# Nanobody variants against a YbhB/YbcL family protein

The target was a YbhB/YbcL family Raf kinase inhibitor-like protein from Spirochaetota.

Target sequence: MIVSCPAFAHGVIPDRFGKRSKDKLHGMPTRSFAVRIEQAPVETVSYALLFDDPDAAPFCGFPWVHWTVANLTKPVIEEDGSRNNPDFIQGVNSWYEADGSQVPADYSCFGGPAPPKGTHDYRLRVWALDTTLELQPGFALAQLEHAIEGHILATVQLNARYSA

Starting nanobody, numbered sequentially along the chain: QVQLQESGGGLVQAGGSLRLSCTYSGQTSSIFSLGWFRQAPGKERETVATIVIKNGRTQYADAVKGRFTISRDNAKDTVYLEMNSLKPEDTAVYYCASLVRDPTKGFVINWGQGTQVTVSS

Computed backbone of the complex, before any changes:
Amino acid sequence: MIVSCPAFAHGVIPDRFGKRSKDKLHGMPTRSFAVRIEQAPVETVSYALLFDDPDAAPFCGFPWVHWTVANLTKPVIEEDGSRNNPDFIQGVNSWYEADGSQVPADYSCFGGPAPPKGTHDYRLRVWALDTTLELQPGFALAQLEHAIEGHILATVQLNARYSA
Amino acid sequence: QVQLQESGGGLVQAGGSLRLSCTYSGQTSSIFSLGWFRQAPGKERETVATIVIKNGRTQYADAVKGRFTISRDNAKDTVYLEMNSLKPEDTAVYYCASLVRDPTKGFVINWGQGTQVTVSS
């Protein structure tokens, strides 16, 4: 399985997807990057995606979840596809605080790189799955991790950096 | 804006204990997490311990696990670092820091002025 992401192609994520973007909701960068999947196993029914920042943990106590996707059935997400009538479901990113002060739907989307200091190494993981998942929009990362167990046909990881 | 004021640094013998305090003020509803960081001469600033405001989740550097404790008093807007079994290697300037939501930049780190901790052998 081959995952192509132009935003990762040069090892540095372009500014239009991160903290220097004009596309923001309350400081969260909202413009998602394109993802293309080729040569998935023939049994593939759907794809899942996780975009996260493990280098955030020294600042916030956990890896920062930037984007989760489930039940992607087409092997393509176009640029800005997170907000433009997605035919897949999305989980909450780590900008969401489950304290009643926020609407989960506003954070069930791509939230781009915005490191407060230094250069962070970001991970994009893509899974090919033998099923669709019984998840609802606004799902948490733990629900995705549990739902994919036993269904993974292939996994690809890409890495790229973004600086404060 | 968030303002941070550290206190409680000083000179202590190896094996001793010290408690650092950090009072935070200003737009404190914007704080996501608080933490203690340290910087020894000629070294980069490193994380010691962090605490997430909403859920109280803590994280510690490996070098301080079991010896240091981060805690928070919500009534006093104060975060503490209890330091036990101190070693000469713990000698550094200790900084309180806040990770704060920013409507333009996403998050920013605000730093205190620092307090010196010196552990003599």
């Amino acid at each position: 399985m081959i995952v192509s992401c132009p935003a990762f192609a040069h090892g540095v994520i372009p500014d239009r997807f991160g903290k220097r973007s004009k596309d923001k909701l309350h400081g969260m960068p909202t413009r998602s990057f394109a993802v293309r999947i080729e040569q998935a196993p023939v049994e593939t029914v759907s794809y899942a995606l996780l975009f996260d920042d493990p280098d955030a943990a020294p600042f916030c106590g956990f890896p920062w979840v930037h984007w989760t996707v489930a039940n992607l059935t087409k092997p393509v997400i176009e640029e800005d596809g997170s907000r433009n009538n997605p035919d897949f479901i999305q989980g909450v990113n780590s900008w969401y605080e489950a304290d009643g002060s926020q609407v989960p739907a506003d954070y069930s989307c791509f939230g781009g790189p915005a490191p407060p200091k230094g250069t962070h190494d970001y991970r994009l993981r893509v899974w090919a799955l033998d099923t669709t998942l019984e998840l609802q929009p606004g799902f948490a990362l733990a629900q995705l991790e549990h739902a994919i167990e036993g269904h993974i046909l292939a996994t690809v990881q890409l890495n790229a950096r973004y600086s404060a | 804006q968030v303002q941070l004021q550290e206190s409680g640094g000083g000179l202590v013998q190896a094996g001793g204990s010290l408690r650092l305090s950090c009072t935070y003020s200003g737009q404190t509803s914007s704080i996501f997490s608080l933490g203690w960081f340290r910087q020894a001469p000629g070294k980069e600033r490193e994380t010691v311990a962090t605490i997430v405001i909403k859920n109280g989740r803590t994280q510690y550097a490996d070098a301080v696990k079991g010896r240091f404790t981060i805690s928070r008093d919500n009534a006093k807007d104060t975060v503490y670092l209890e330091m036990n079994s101190l070693k000469p290697e713990d000698t550094a300037v200790y900084y309180c820091a806040s990770l704060v939501r920013d409507p333009t930049k996403g998050f920013v780190i605000n730093w205190g002025q620092g307090t010196q901790v010196t552990v003599s052998s």

All structures and effects described here were predicted computationally, and none was measured.

## 1. Binder position 57

A quick pass on isoleucine in place of Arg57 predicted about the same binding as the parent, the best design so far. The CDR2 arginine had rested against target Phe62, whereas isoleucine only grazed target Gly61. The lost contact apparently mattered little, and the starting design remained the parent.

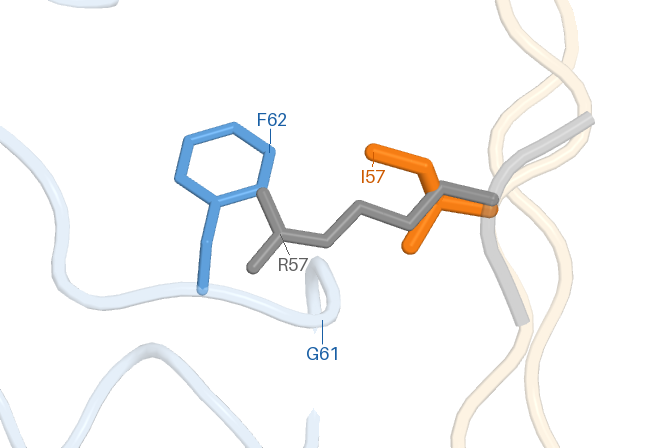
Isoleucine in place of Arg57 near target Gly61 and Phe62, with the old side chain gray, the new one orange and target residues blue. In every panel, a dashed line is a polar contact in that particular model; the discussion ignores those that don't recur across predictions.

## 2. Binder positions 54, 59, 102 and 107

Carrying threonine in place of Lys54, phenylalanine in place of Gln59 and Asp102, and tyrosine in place of Phe107, the binder was predicted to be greatly impaired in binding. In the parent, Lys54 formed a salt bridge with target Asp99, and Phe107 lay against target Trp64 and Trp95. The variant could not be placed reliably, leaving the cause unresolved, and was dropped.

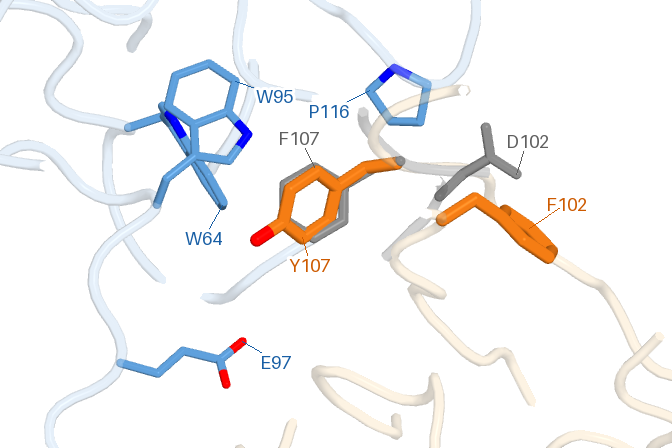
Tyrosine in place of Phe107 and phenylalanine in place of Asp102, with target Trp64, Trp95, Glu97 and Pro116.

## 3. Binder position 33

With asparagine in place of Ser33, the modelled complex formed about as readily. Both residues hydrogen-bonded from CDR1 to the backbone of target Phe59, suggesting that either small polar side chain could serve. The parent kept serine.

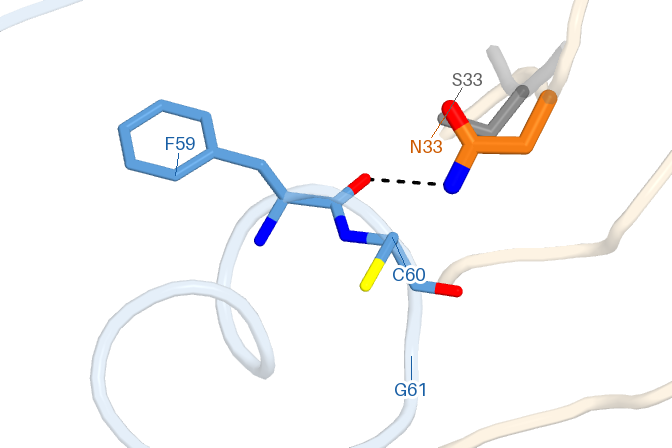
Asparagine in place of Ser33, with target Phe59, Cys60 and Gly61.

## 4. Binder positions 33, 54, 103 and 104

With asparagine in place of Ser33, serine in place of Lys54, and glycine in place of Pro103 and Thr104, predicted binding was reduced. No dependable binding position emerged. Asn33 had been tolerated alone, so suspicion fell on the lost salt bridge or the glycines. These may have loosened CDR3 where its backbone had hydrogen-bonded to target Gly27 and Lys24. The parent stood.

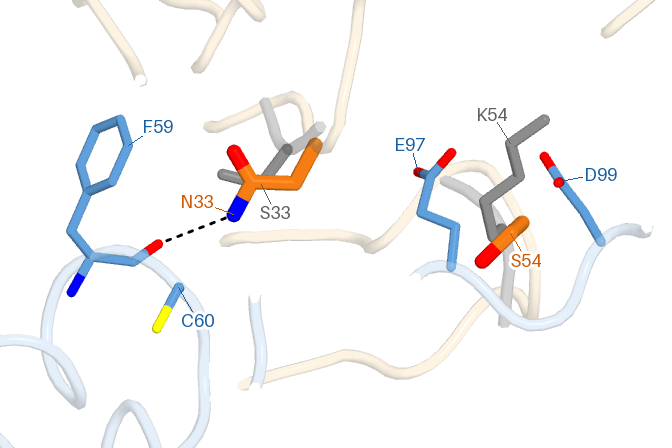
Serine in place of Lys54 and asparagine in place of Ser33, with target Phe59, Cys60, Glu97 and Asp99.

## 5. Binder positions 33, 57, 59 and 99

Our model estimated that tyrosine in place of Ser33, histidine in place of Arg57, arginine in place of Gln59 and asparagine in place of Leu99 together sharply diminished binding. The variant's placement was uncertain. Leu99 in CDR3 had covered target Phe59, Cys60 and Pro116, a nonpolar patch that may suit asparagine poorly, while Tyr33 may have crowded the same loop. The set was discarded.

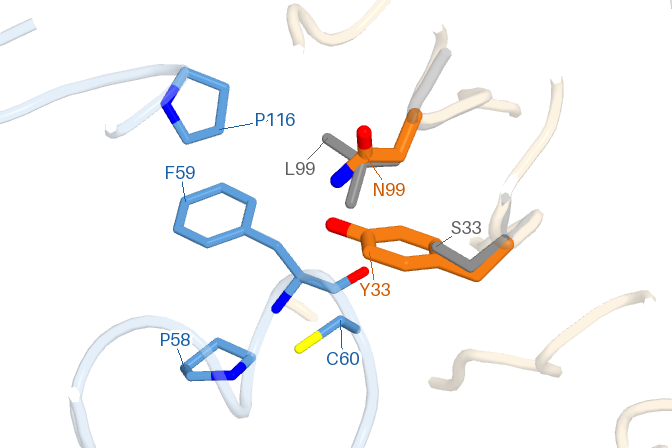
Tyrosine in place of Ser33 and asparagine in place of Leu99, laid onto the parent's pose beside target Pro58, Phe59, Cys60 and Pro116.

## 6. Binder position 99

Relative to the parent, tyrosine in place of Leu99 was predicted to disfavor complex formation. This mutation alone left the binder without a reliable fit. The patch around target Phe59 probably preferred a compact, nonpolar side chain to a larger ring bearing a hydroxyl, and leucine stayed.

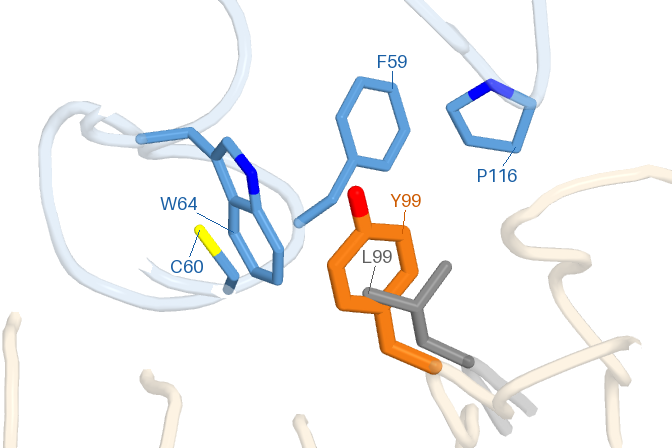
Tyrosine in place of Leu99, with target Phe59, Cys60, Trp64 and Pro116.

## 7. Binder positions 101, 102, 105 and 106

A quick pass on serine in place of Arg101 and Asp102, arginine in place of Lys105 and alanine in place of Gly106 predicted much weaker binding. Arg101 had hydrogen-bonded to the backbone of target Trp95 and paired with target Glu97, while the other CDR3 residues hardly met the target. Serine may have been too short at 101, but the complex was too uncertain to tell. The parent was retained.

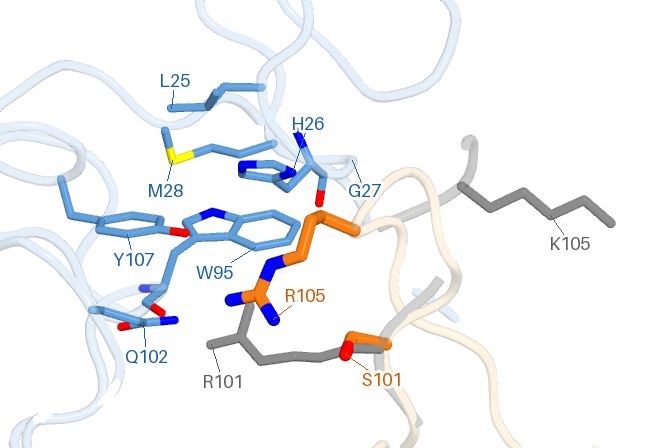
Arginine in place of Lys105 and serine in place of Arg101, laid onto the parent's pose near target His26, Gly27 and Trp95.

## 8. Binder positions 33, 54, 57 and 107

Carrying tyrosine in place of Ser33 and Phe107, asparagine in place of Lys54 and lysine in place of Arg57, the binder was expected to bind far less well. It had no trustworthy orientation and was set aside. Asparagine removed a positive charge near target Glu97 and Asp99, and Tyr107 added a hydroxyl where phenylalanine had met the target's tryptophans. Either could have contributed, as could the bulk of Tyr33.

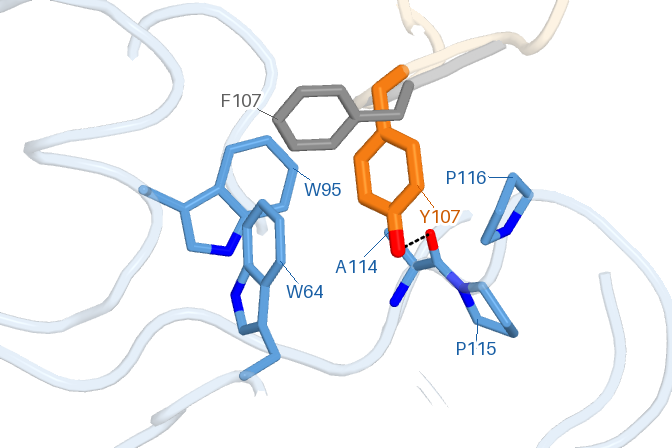
Tyrosine in place of Phe107, with target Trp64, Trp95 and Pro116.

## 9. Binder positions 54, 101, 105 and 109

With asparagine in place of Lys54 and Arg101, tryptophan in place of Lys105 and leucine in place of Ile109, the modelled complex formed less readily. Its geometry was unreliable. The mutations removed the partners of target Glu97 and Asp99, plausibly a costly loss, and altered a side chain resting on target Phe59 and Pro116. None was kept.

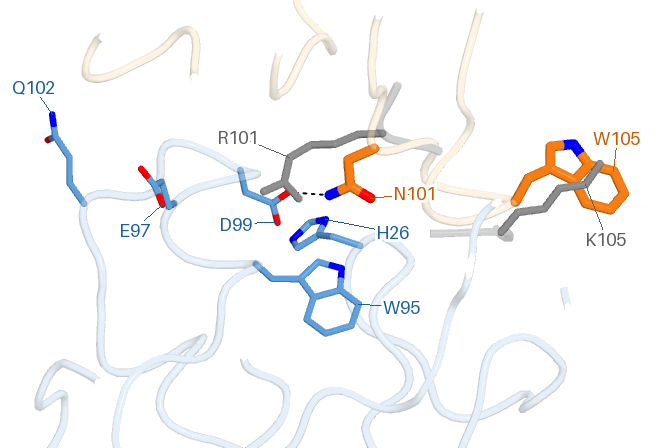
Asparagine in place of Arg101 and tryptophan in place of Lys105, with target His26, Trp95, Glu97 and Asp99.

## 10. Binder positions 57, 101, 103 and 104

With lysine in place of Arg57, isoleucine in place of Arg101 and Thr104, and leucine in place of Pro103, predicted binding was greatly reduced. No convincing complex emerged. The CDR3 tip had become more hydrophobic and lost its charge partner for target Glu97, perhaps without gaining anything in return. The parent was unchanged.

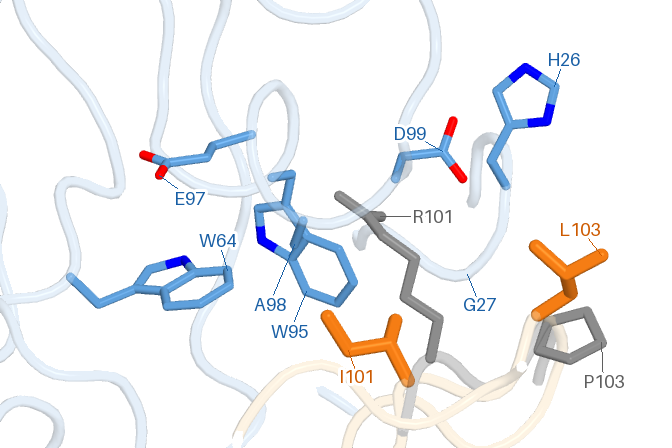
Isoleucine in place of Arg101 and leucine in place of Pro103, with target His26, Gly27, Trp95 and Glu97.

## 11. Binder positions 54, 101, 103 and 108

Our model estimated that arginine in place of Lys54 and Pro103, phenylalanine in place of Arg101 and serine in place of Val108 together boosted binding. This variant became the parent.

Arg103 gave up proline's backbone hydrogen bond to target Gly27, but lay along target His26 and took over the salt bridge to target Asp99. Arg54 now touched target Gly100. Phe101 traded arginine's polar bonds for packing against target Trp95, Ala98 and Asp99, while Ser108, like valine, only brushed target Pro116. Binder Phe32 and Phe107 gained contact with target Ala98, and Thr104 lost its hydrogen bond. A charge at 101 thus seemed dispensable in this combination, although no single mutation could be credited.

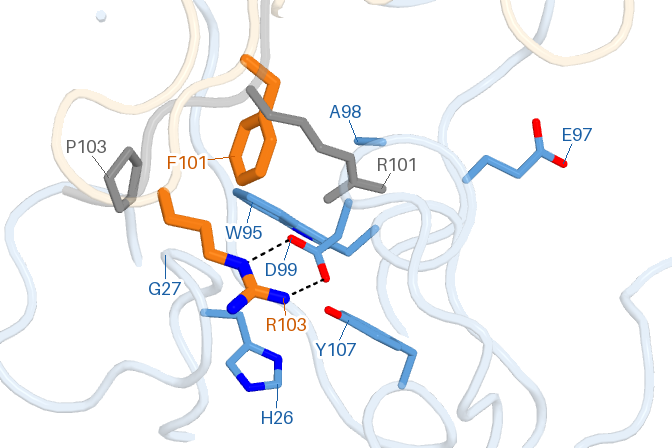
Phenylalanine in place of Arg101 and arginine in place of Pro103, with target His26, Trp95, Ala98 and Asp99.

## 12. Binder position 55

Relative to the new parent, serine in place of Asn55 was predicted to favor complex formation. Asparagine had scarcely touched target Glu97, whereas serine hydrogen-bonded to it. The short CDR2 hydroxyl was probably better placed to meet this acidic residue, and the mutation was carried forward.

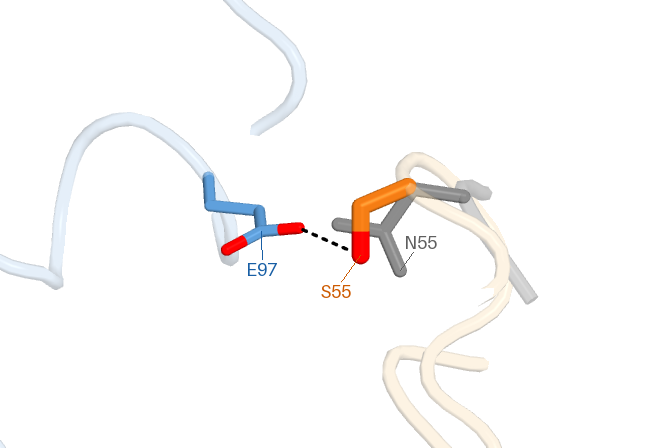
Serine in place of Asn55, with target Glu97.

## 13. Binder positions 34, 105, 107 and 109

A quick pass on valine in place of Leu34, Lys105 and Ile109, with methionine in place of Phe107, predicted much stronger binding. The whole set entered the parent.

Positions 34 and 105 had no lasting target contact before or after. Met107 kept phenylalanine's contacts with target Trp64 and Pro116 but lost Trp95, Ala98 and Ala114, and Val109 stayed on target Phe59 and Pro116. Elsewhere, binder Ser33, Phe37 and Thr50 gained packing against target Cys60, Pro58 and Phe59, respectively, while Arg54 left target Gly100. Slimmer side chains may have let that Pro58–Cys60 loop settle closer, though the mutated residues' own contacts did not explain the gain.

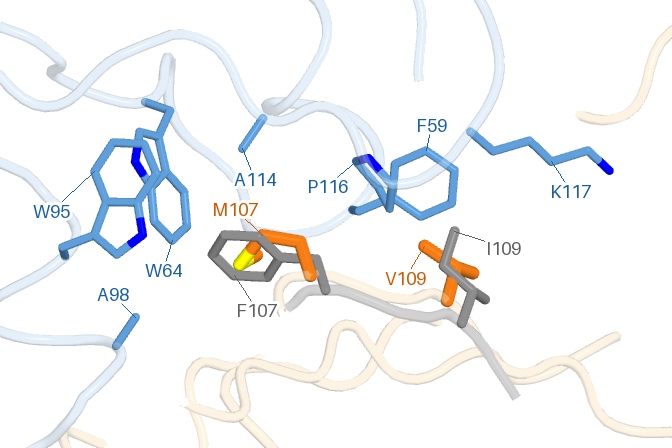
Methionine in place of Phe107 and valine in place of Ile109, with target Phe59, Trp64, Trp95 and Pro116.

## 14. Binder positions 32, 55, 101 and 109

Carrying tryptophan in place of Phe32, aspartate in place of Ser55, and leucine in place of Phe101 and Val109, the binder was predicted to be severely impaired in binding. Asp55 put a negative charge beside target Glu97, probably turning a hydrogen bond into repulsion. Leu101 held target Ala98 but lost Trp95 and Asp99. Trp32 gained a hydrogen bond to the backbone of target Cys60 but left Trp64, and Leu109 additionally reached target Lys117. Around target Pro58, binder Phe37 lost its packing and the backbone hydrogen bond passed from Thr47 to Thr50. The losses apparently outweighed the gains, and the parent stood.

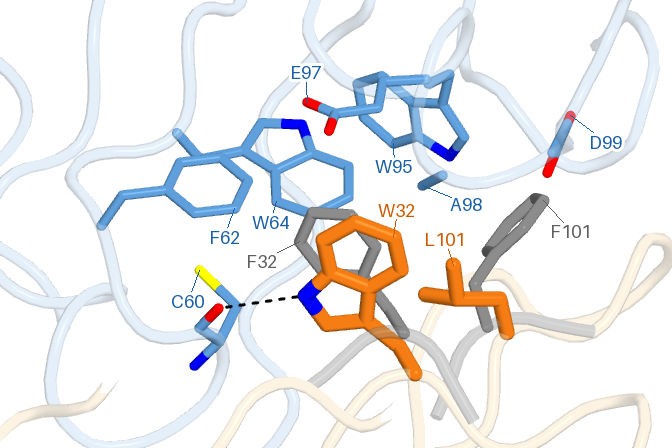
Tryptophan in place of Phe32 and leucine in place of Phe101, with target Cys60, Trp64, Trp95 and Ala98.

## 15. Binder position 103

With isoleucine in place of Arg103, the modelled complex formed far less readily. Isoleucine still touched target His26 but lacked arginine's hydrogen bond to it and the salt bridge to target Asp99. Binder Arg54 also lost a hydrogen bond to the backbone of target Glu97, and Ser33 and Thr50 lost packing on the target's Pro58–Cys60 loop. Arginine's polar bonds therefore seemed to steady the wider interface, and it was retained.

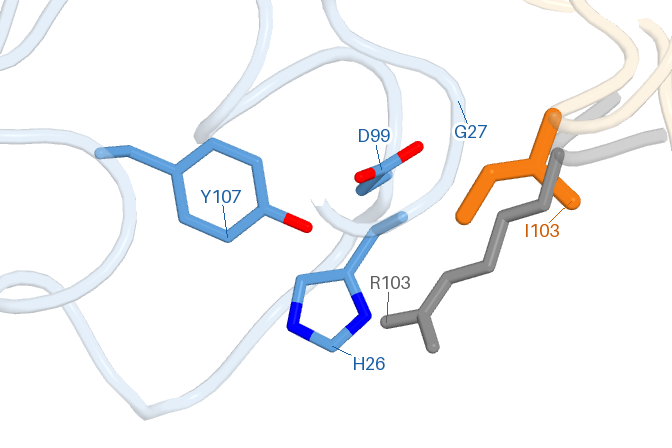
Isoleucine in place of Arg103, with target His26, Gly27 and Asp99.

## 16. Binder position 103

With tyrosine in place of Arg103, predicted binding was sharply reduced. The binder could no longer be positioned with confidence. Tyrosine can stack and hydrogen-bond, but it offered no positive charge for target Asp99, a likely shortcoming shared with isoleucine. The parent kept arginine.

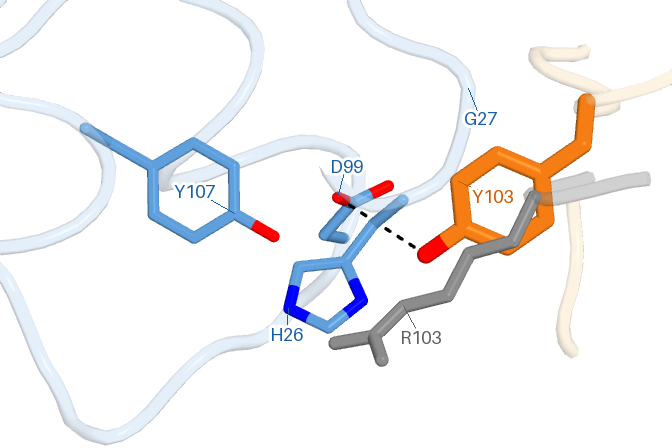
Tyrosine in place of Arg103, with target His26, Gly27 and Asp99.

## Final design and target preferences

The best design combined the mutations of variants 11, 12 and 13. It had a confidently modelled interface and was predicted to bind far better than the start.

Final sequence: QVQLQESGGGLVQAGGSLRLSCTYSGQTSSIFSVGWFRQAPGKERETVATIVIRSGRTQYADAVKGRFTISRDNAKDTVYLEMNSLKPEDTAVYYCASLVFDRTVGMSVNWGQGTQVTVSS

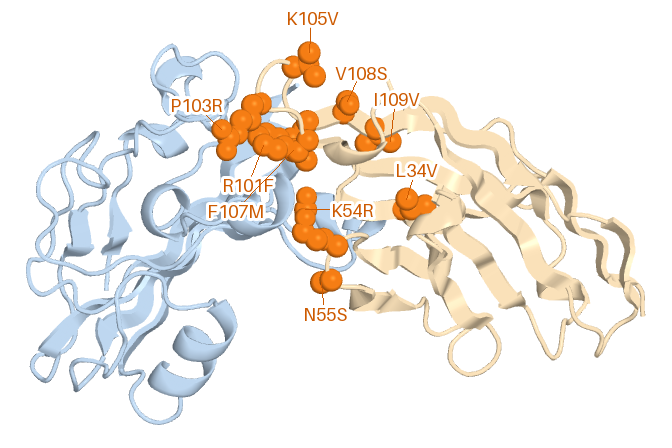
The whole final complex, with the target pale blue, the binder pale orange and side chains differing from the start as orange spheres.

The predictions favored close, largely nonpolar packing on target Pro58, Phe59, Cys60, Trp64 and Pro116. The binder supplied this through Phe32, Leu99, Met107, Val109, Thr50 and framework Phe37 and Trp111, while its small polar Ser33 and Thr47 hydrogen-bonded to the target backbone. Around the target's Trp95–Asp99 loop, the predictions favored an aromatic ring at binder position 101, a short hydrogen-bond donor at 55 and arginine at 103, bridging target His26 and Asp99. Binder Arg54 added a hydrogen bond to that loop's backbone.

The clearest things to avoid were tyrosine at binder position 99 and an uncharged replacement for Arg103. Aspartate at 55 and tyrosine at 33 or 107 also looked unfavorable, but were tested only alongside other mutations.